Side-chain swaps in a minibinder against a viral tail assembly chaperone

The starting design is a 63-residue minibinder built around two helices, and it has no reliably predicted position on its target, the tail assembly chaperone of an unclassified Annadreamyvirus. All structures and binding outcomes here come from computation, not from measurement.

Target, possibly one domain of the protein: MASGYTSKLHDGEQEFSEFVLDCARAFGAYIHLRDEPNAVLSKIEDDTPNRIRALDRAQQAYDEFTALSEDEQKEMHKEYVLRTRKYNEDSAKNRTEVAERYGRMLGKVIAWNPPKELENLKDFMKEQLESSIEFDCKPYEAKILEFDEWLDNHVSHLLRSIEYAEDDIEKEKKRVKEQHAWHEALLKAAQQF

Starting binder: SGPTAGLSAPEKIRYHLREHLKKRRPRLARLLIEQIADGDPEAAIEETRQQLIDSIDEYIAAL

This is the structural model for those sequences.
């Protein structure tokens, strides 16, 4: 997986000077934090309605799928196969392009002759690129399931989506309740004077 | 292979719904056990468990 230092090369071209500066920022100078010390009072927003709509969509997806005939379900499986083949092809092409970008930058890092004070930075930059090549460019293909196994996985997924949407509603209700309780405690405490 | 090997598409769907309900509706499952045990929850033998499974299947089939 691309690190926070190689993510720009993963996503596109990057100039060597920008890559050096990105790596230098993390190498030692900025340990403390990317803090925003100014906390701003925020409005309590309740996202429960959107999460209920997500539950309704998850339930509808399950109901629609299970109402299909087996032949209609097999047509969905055919679409799944085509999408997964395209994904695997696109992913392999992208991994090749990412490996080429990482490799070109690694070549520049190897050829770079910095002052002695920056030799540890050069080693760090090399390590980041080598690690990212190994992790991001490792071959991977999503398995294409036959209809029977796909059907099991698809139905299980639809039911898990309902479960997750139900849990998300409960989490949001709890969050909102806790924020209201905190706000009420604040208002009560503010009335001390 | 797997617990649904050889099942038809509707049977696979019923299996997954049953497993979902057992997980997400444990109060319903407990209620069915209590009805089968006739107030004796210590009657936990393999036959009682099979009766619970069958009762859940009947409930699902009625949906």
């Amino acid at each position: 997986m691309a690190s926070g230092y190689t993510s720009k090369l993963h996503d596109g071209e990057q100039e060597f000077s920008e890559f050096v500066l990105d790596c230098a920022r993390a190498f030692g100078a900025y340990i403390h934090l990317r803090d925003e010390p100014n906390a701003v009072l925020s409005k309590i927003e309740d996202d429960t309605p959107n999460r209920i709509r997500a539950l309704d969509r998850a339930q509808q997806a399950y109901d629609e799928f299970t109402a299909l005939s087996e032949d209609e379900q097999k047509e969905m499986h055919k679409e799944y196969v085509l999408r997964t083949r395209k994904y695997n092809e696109d992913s392999a092409k992208n991994r090749t392009e990412v490996a080429e970008r990482y490799g070109r930058m690694l070549g520049k890092v190897i050829a770079w002759n910095p002052p002695k004070e920056l030799e540890n930075l050069k080693d760090f930059m090399k390590e980041q690129l080598e690690s990212s090549i190994e992790f991001d460019c490792k071959p991977y293909e999503a398995k294409i399931l036959e209809f029977d196994e796909w059907l099991d996985n698809h139905v299980s997924h639809l039911l898990r989506s309902i479960e997750y949407a139900e849990d998300d509603i409960e989490k949001e209700k709890k969050r909102v309740k806790e924020q209201h309780a905190w706000h009420e405690a604040l208002l009560k405490a503010a009335q001390q004077f | 292979s797997g617990p649904t090997a050889g099942l038809s598409a509707p049977e696979k769907i019923r299996y997954h719904l049953r497993e979902h309900l057992k997980k997400r509706r444990p109060r319903l499952a407990r209620l069915l056990i209590e009805q089968i045990a006739d107030g004796d929850p210590e009657a936990a033998i393999e036959e009682t468990r099979q009766q619970l499974i069958d009762s859940i299947d009947e409930y699902i089939a009625a949906l």

Each design is made from, and compared with, the best one so far, called the parent. All swaps are in the binder.

Given His16→Asn and Arg24→Tyr, both in the first helix, predicted binding drops. The pair trades an imidazole for a small amide and a positive charge for an aromatic ring. Neither design docks convincingly, so neither swap can be singled out, and the parent stays.

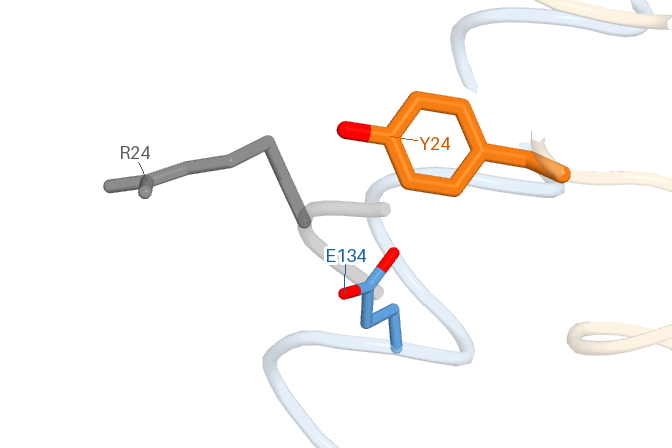
Arg24→Tyr near target Glu134, with the old binder laid onto the new pose, the old side chain gray, the new one orange and target residues blue. Each close-up shows one of several predicted models, with close polar atoms joined by dashes; the text counts only contacts that most of the models share.

On its own, His16→Trp lowers predicted affinity. Tryptophan offers a larger surface for packing, but the binder still finds no settled position, so contacts cannot explain the loss. The swap is dropped.

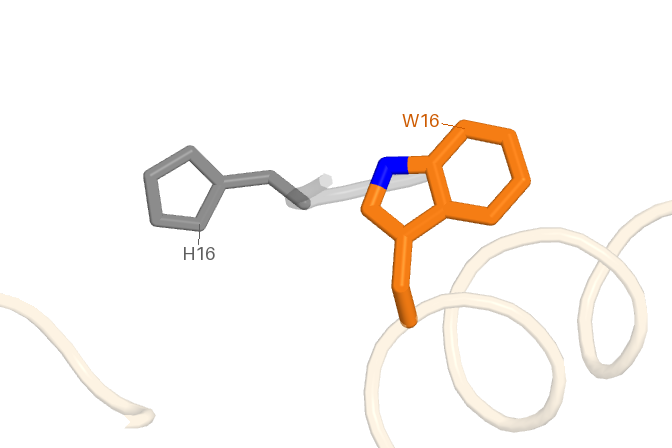
His16→Trp, with the old binder laid onto the new pose and no target residue close enough to draw.

Under Thr4→Arg, in the opening loop, together with His16→Tyr, modelled binding is worse. The placement remains uncertain, and both swaps are discarded. Every replacement of His16 so far has lost, although only tryptophan was tested alone.

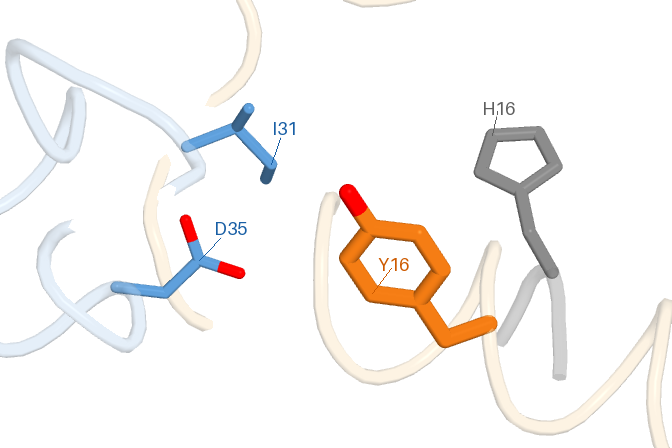
His16→Tyr near target Ile31 and Asp35, with the old binder laid onto the new pose.

Lys12→Phe, early in the first helix, is likely a setback. A flexible, positively charged side chain becomes a rigid hydrophobic one, with no dependable interface emerging. The parent keeps its lysine.

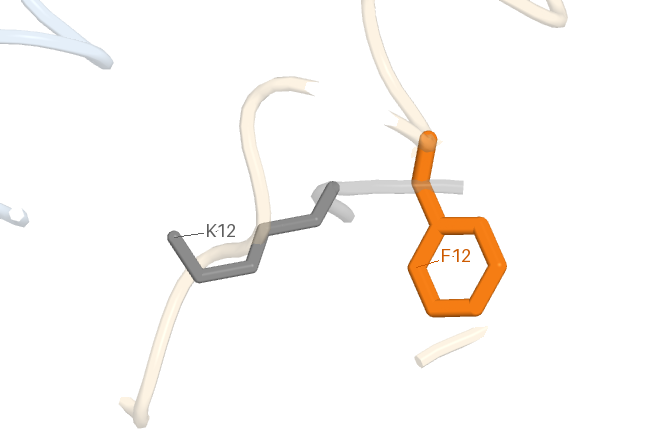
Lys12→Phe, with the old binder laid onto the new pose and no target residue within drawing range.

With Lys12→Glu, the predicted interaction is undermined. This swap reverses the charge, again without a settled pose, and is not kept. Since both replacements remove a positive charge, that charge may matter here.

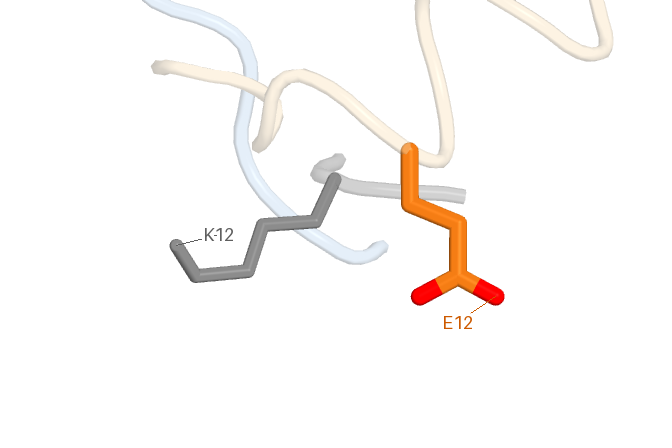
Lys12→Glu, with the old binder laid onto the new pose and no target residue near enough to show.

In this model, Arg24→Lys appears to leave the binder worse at binding the target. The charge survives, but arginine's broad guanidinium group gives way to a single amine. Docking is too uncertain to tie the loss to a partner, and Arg24 stays.

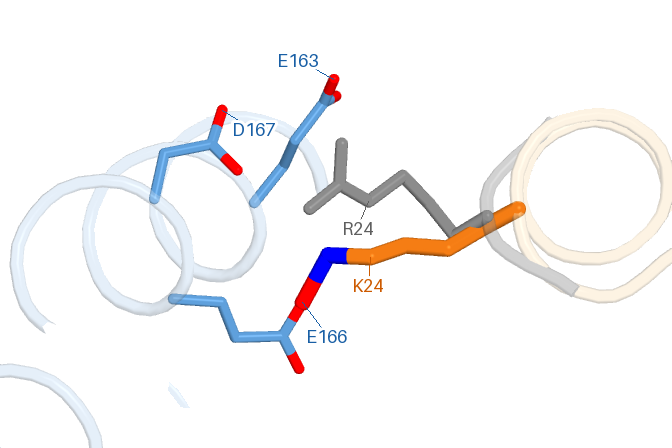
Arg24→Lys with target Glu163, Glu166 and Asp167.

Given Lys23→Ala, one position earlier, computed binding falls. Alanine suits a helix but has neither lysine's reach nor its charge. No trustworthy pose shows whether either matters, and the swap is set aside.

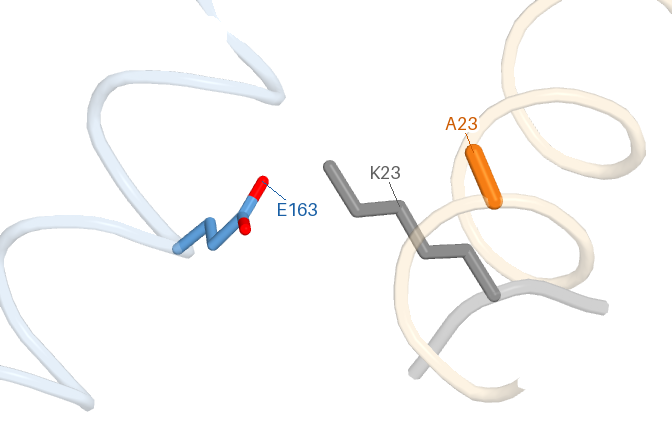
Lys23→Ala with target Glu163.

His20→Val, midway along the first helix, reduces expected affinity. Valine is smaller, cannot hydrogen bond through its side chain and is a relatively poor helix former. These are only possible causes while the binder remains unplaced, and the parent is unchanged.

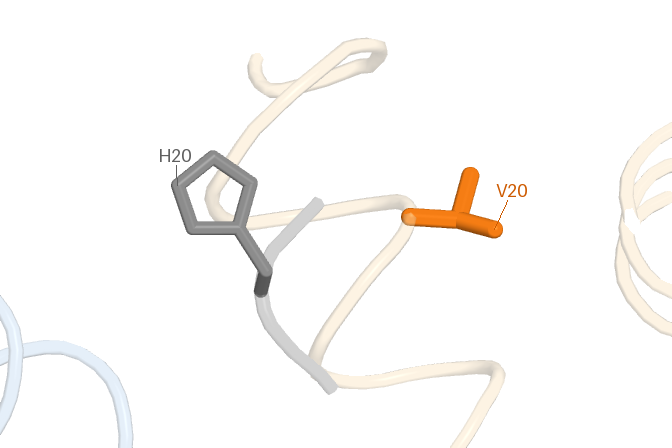
His20→Val, with the old binder laid onto the new pose and no target residue close enough to draw.

Under Leu17→Ile, in the same helix, predicted binding is weaker. The swap preserves size and hydrophobicity while moving the branch nearer the backbone. There are no reliable contacts to account for the result, and leucine is retained.

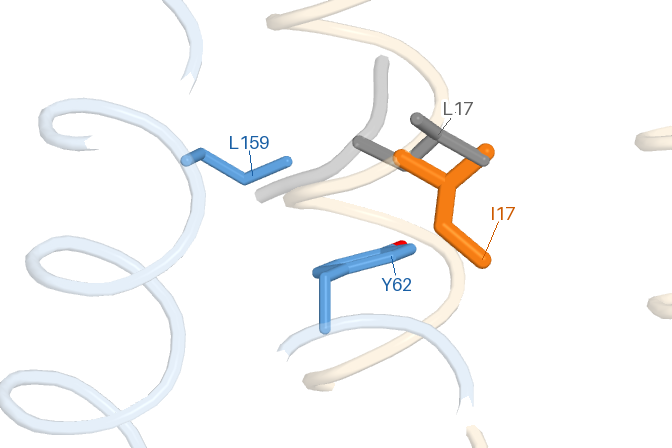
Leu17→Ile with target Tyr62 and Leu159.

Lys12→Arg is likely a large improvement. The binder now takes a defined position, with Arg12 forming salt bridges to target Asp148 and Asp152. It also hydrogen bonds to the backbone of Asp148 and packs against both aspartates and Leu151. A guanidinium group can engage several acceptors at once, which plausibly explains why it outperforms lysine, whereas phenylalanine and glutamate offer these acids no complementary charge. This design becomes the parent.

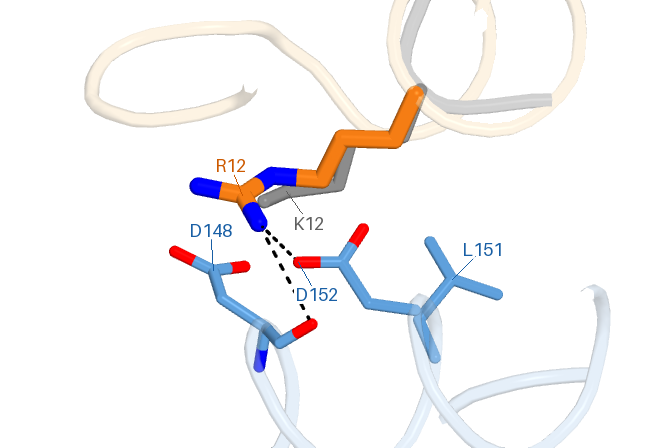
Lys12→Arg with target Asp148, Leu151 and Asp152.

Due to Leu17→Phe and Ile33→Ala, both in the first helix, the modelled interaction is greatly reinforced. Leu17 only grazes target Tyr62 and Leu159, whereas Phe17 rests against Tyr62. Position 33 has no consistent target contact before or after. Elsewhere, binder Ile13 gains packing with target Leu151, and binder Arg25 and Arg49 form salt bridges to Glu166 and Asp63, respectively. Binder Arg27 loses its packing with Glu166 and its bridge to Glu170. The aromatic ring may fill space that leucine and isoleucine cannot, but this design does not separate the two swaps. Both are carried forward.

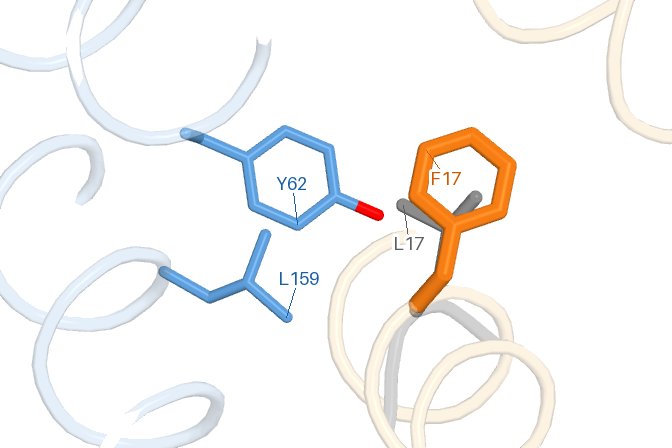
Leu17→Phe with target Tyr62 and Leu159.

In this model, Lys22→Thr, also in the first helix, appears to leave the binder far worse at binding. Neither residue holds a steady contact with the target, though the neighbouring binder Lys23 stops packing against target Glu163. That small change hardly explains so large a loss. Threonine may destabilize the helix, or the lost positive charge may matter near an acidic surface. Lys22 stays.

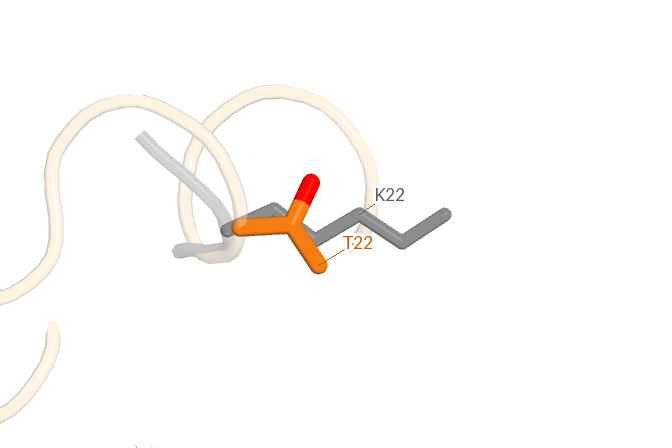
Lys22→Thr, with no target residue within drawing range.

Given Tyr59→His, in the second helix, predicted binding drops. Tyr59 packs against target Leu55, Ile169 and Glu170 and hydrogen bonds to Glu170, while histidine makes no lasting contact. The binder's Arg25 and Arg49 salt bridges also disappear, as does packing between its Ile56 and target Leu55. A new bridge from binder Arg27 to Asp167 evidently does not compensate. The shorter, more polar ring probably cannot span this patch, and the parent keeps tyrosine.

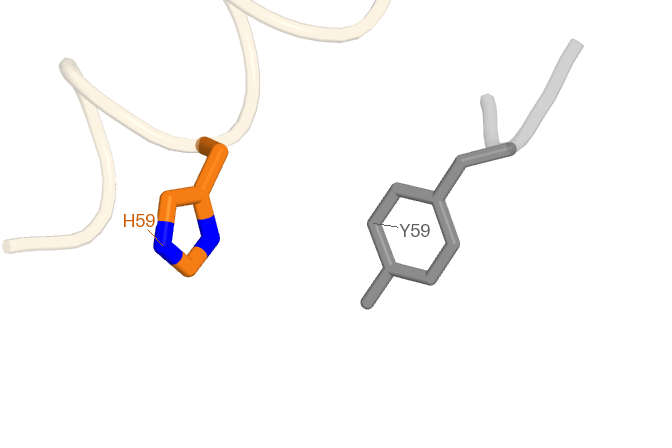
Tyr59→His, with the old binder laid onto the new pose and no target residue near enough to show.

Together, Lys23→Asn and Arg24→Gly sharply lower predicted affinity. In the parent, both residues pack against target Glu163, with Lys23 forming a salt bridge to it and Arg24 bridging to Glu166 and Asp167. After the swaps, the binder no longer has a dependable pose. Removing two positive charges from this acidic patch is a likely cause, and glycine may also loosen the helix. The share of each swap is unknown, and both are rejected.

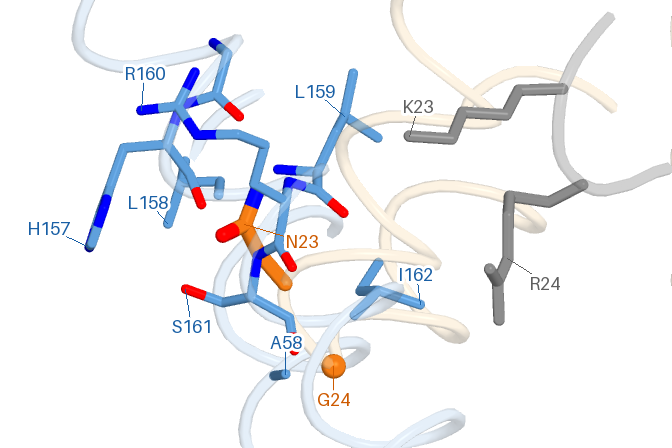
Arg24→Gly and Lys23→Asn laid onto the parent's pose, with target residues including Ala58, Ser156, Leu159 and Ile162.

Under Arg25→Ile, in the first helix, modelled binding is better. Arg25 gives up its salt bridge to target Glu166, and isoleucine makes no steady contact in its place. The pose shifts, however: binder Arg27 now bridges to Glu166, His20 packs against Glu163, and Asp38 pairs with target Lys177. Binder Lys23 and Arg24 lose their packing with Glu163, and Arg24 loses its bridge to Asp167. The gain seems to come from this repositioning, with another arginine taking over the vacated partner. The swap is kept.

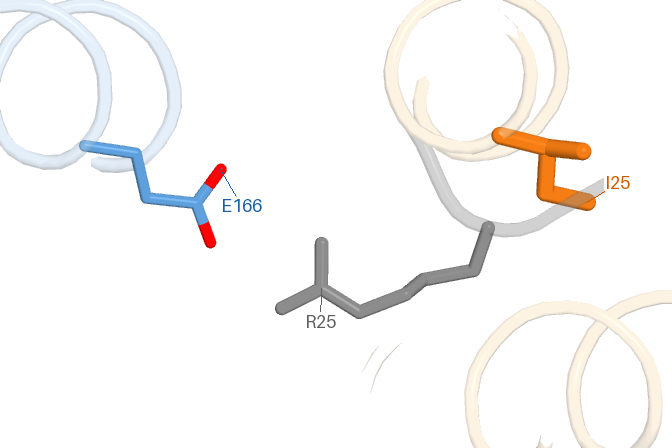
Arg25→Ile with target Glu166.

The best design overall carries Lys12→Arg, Leu17→Phe, Arg25→Ile and Ile33→Ala. It is predicted to bind far better than the starting design, through a confidently modelled interface.

Final binder: SGPTAGLSAPERIRYHFREHLKKRIPRLARLLAEQIADGDPEAAIEETRQQLIDSIDEYIAAL

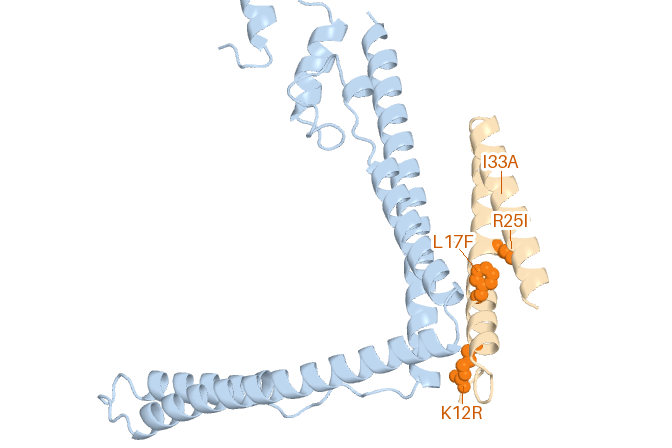
The final complex, with the target pale blue, the binder pale orange and side chains that differ from the start shown as orange spheres.

The predictions favor a binder that lays a positively charged helix face along the target's acidic helical surface. Arginine at binder position 12 has the clearest support, gripping target Asp148 and Asp152. Binder Thr4 and His16 also hydrogen bond to Asp152, and His16 reaches Ser156 and Val155. Further along, long basic side chains suit positions 23, 24 and 27, with Lys23 meeting target Glu163 and both arginines meeting Glu166. Binder Asp38 and Asp40 supply the opposite charge for target Lys177.

Rings suit the less polar middle of the site. Binder His20 lies against target Leu159, Ile162 and Glu163, and Phe17 against Tyr62, although phenylalanine was tested only alongside Ile33→Ala. Binder Ala9 and Leu31 add packing with target Glu70 and Glu170, respectively. Binder Glu34 sits close to the like-charged Glu170, a possible repulsion that remains untested.

The predictions argue against losing the positive charge at position 12 or at 23 and 24, and against tryptophan at 16 or valine at 20. They also prefer Lys22 to threonine and Tyr59 to histidine, though neither position is among the final contacts. Not every salt bridge needs preserving, however: at position 25, the predictions favor isoleucine over an arginine whose partner other residues can serve.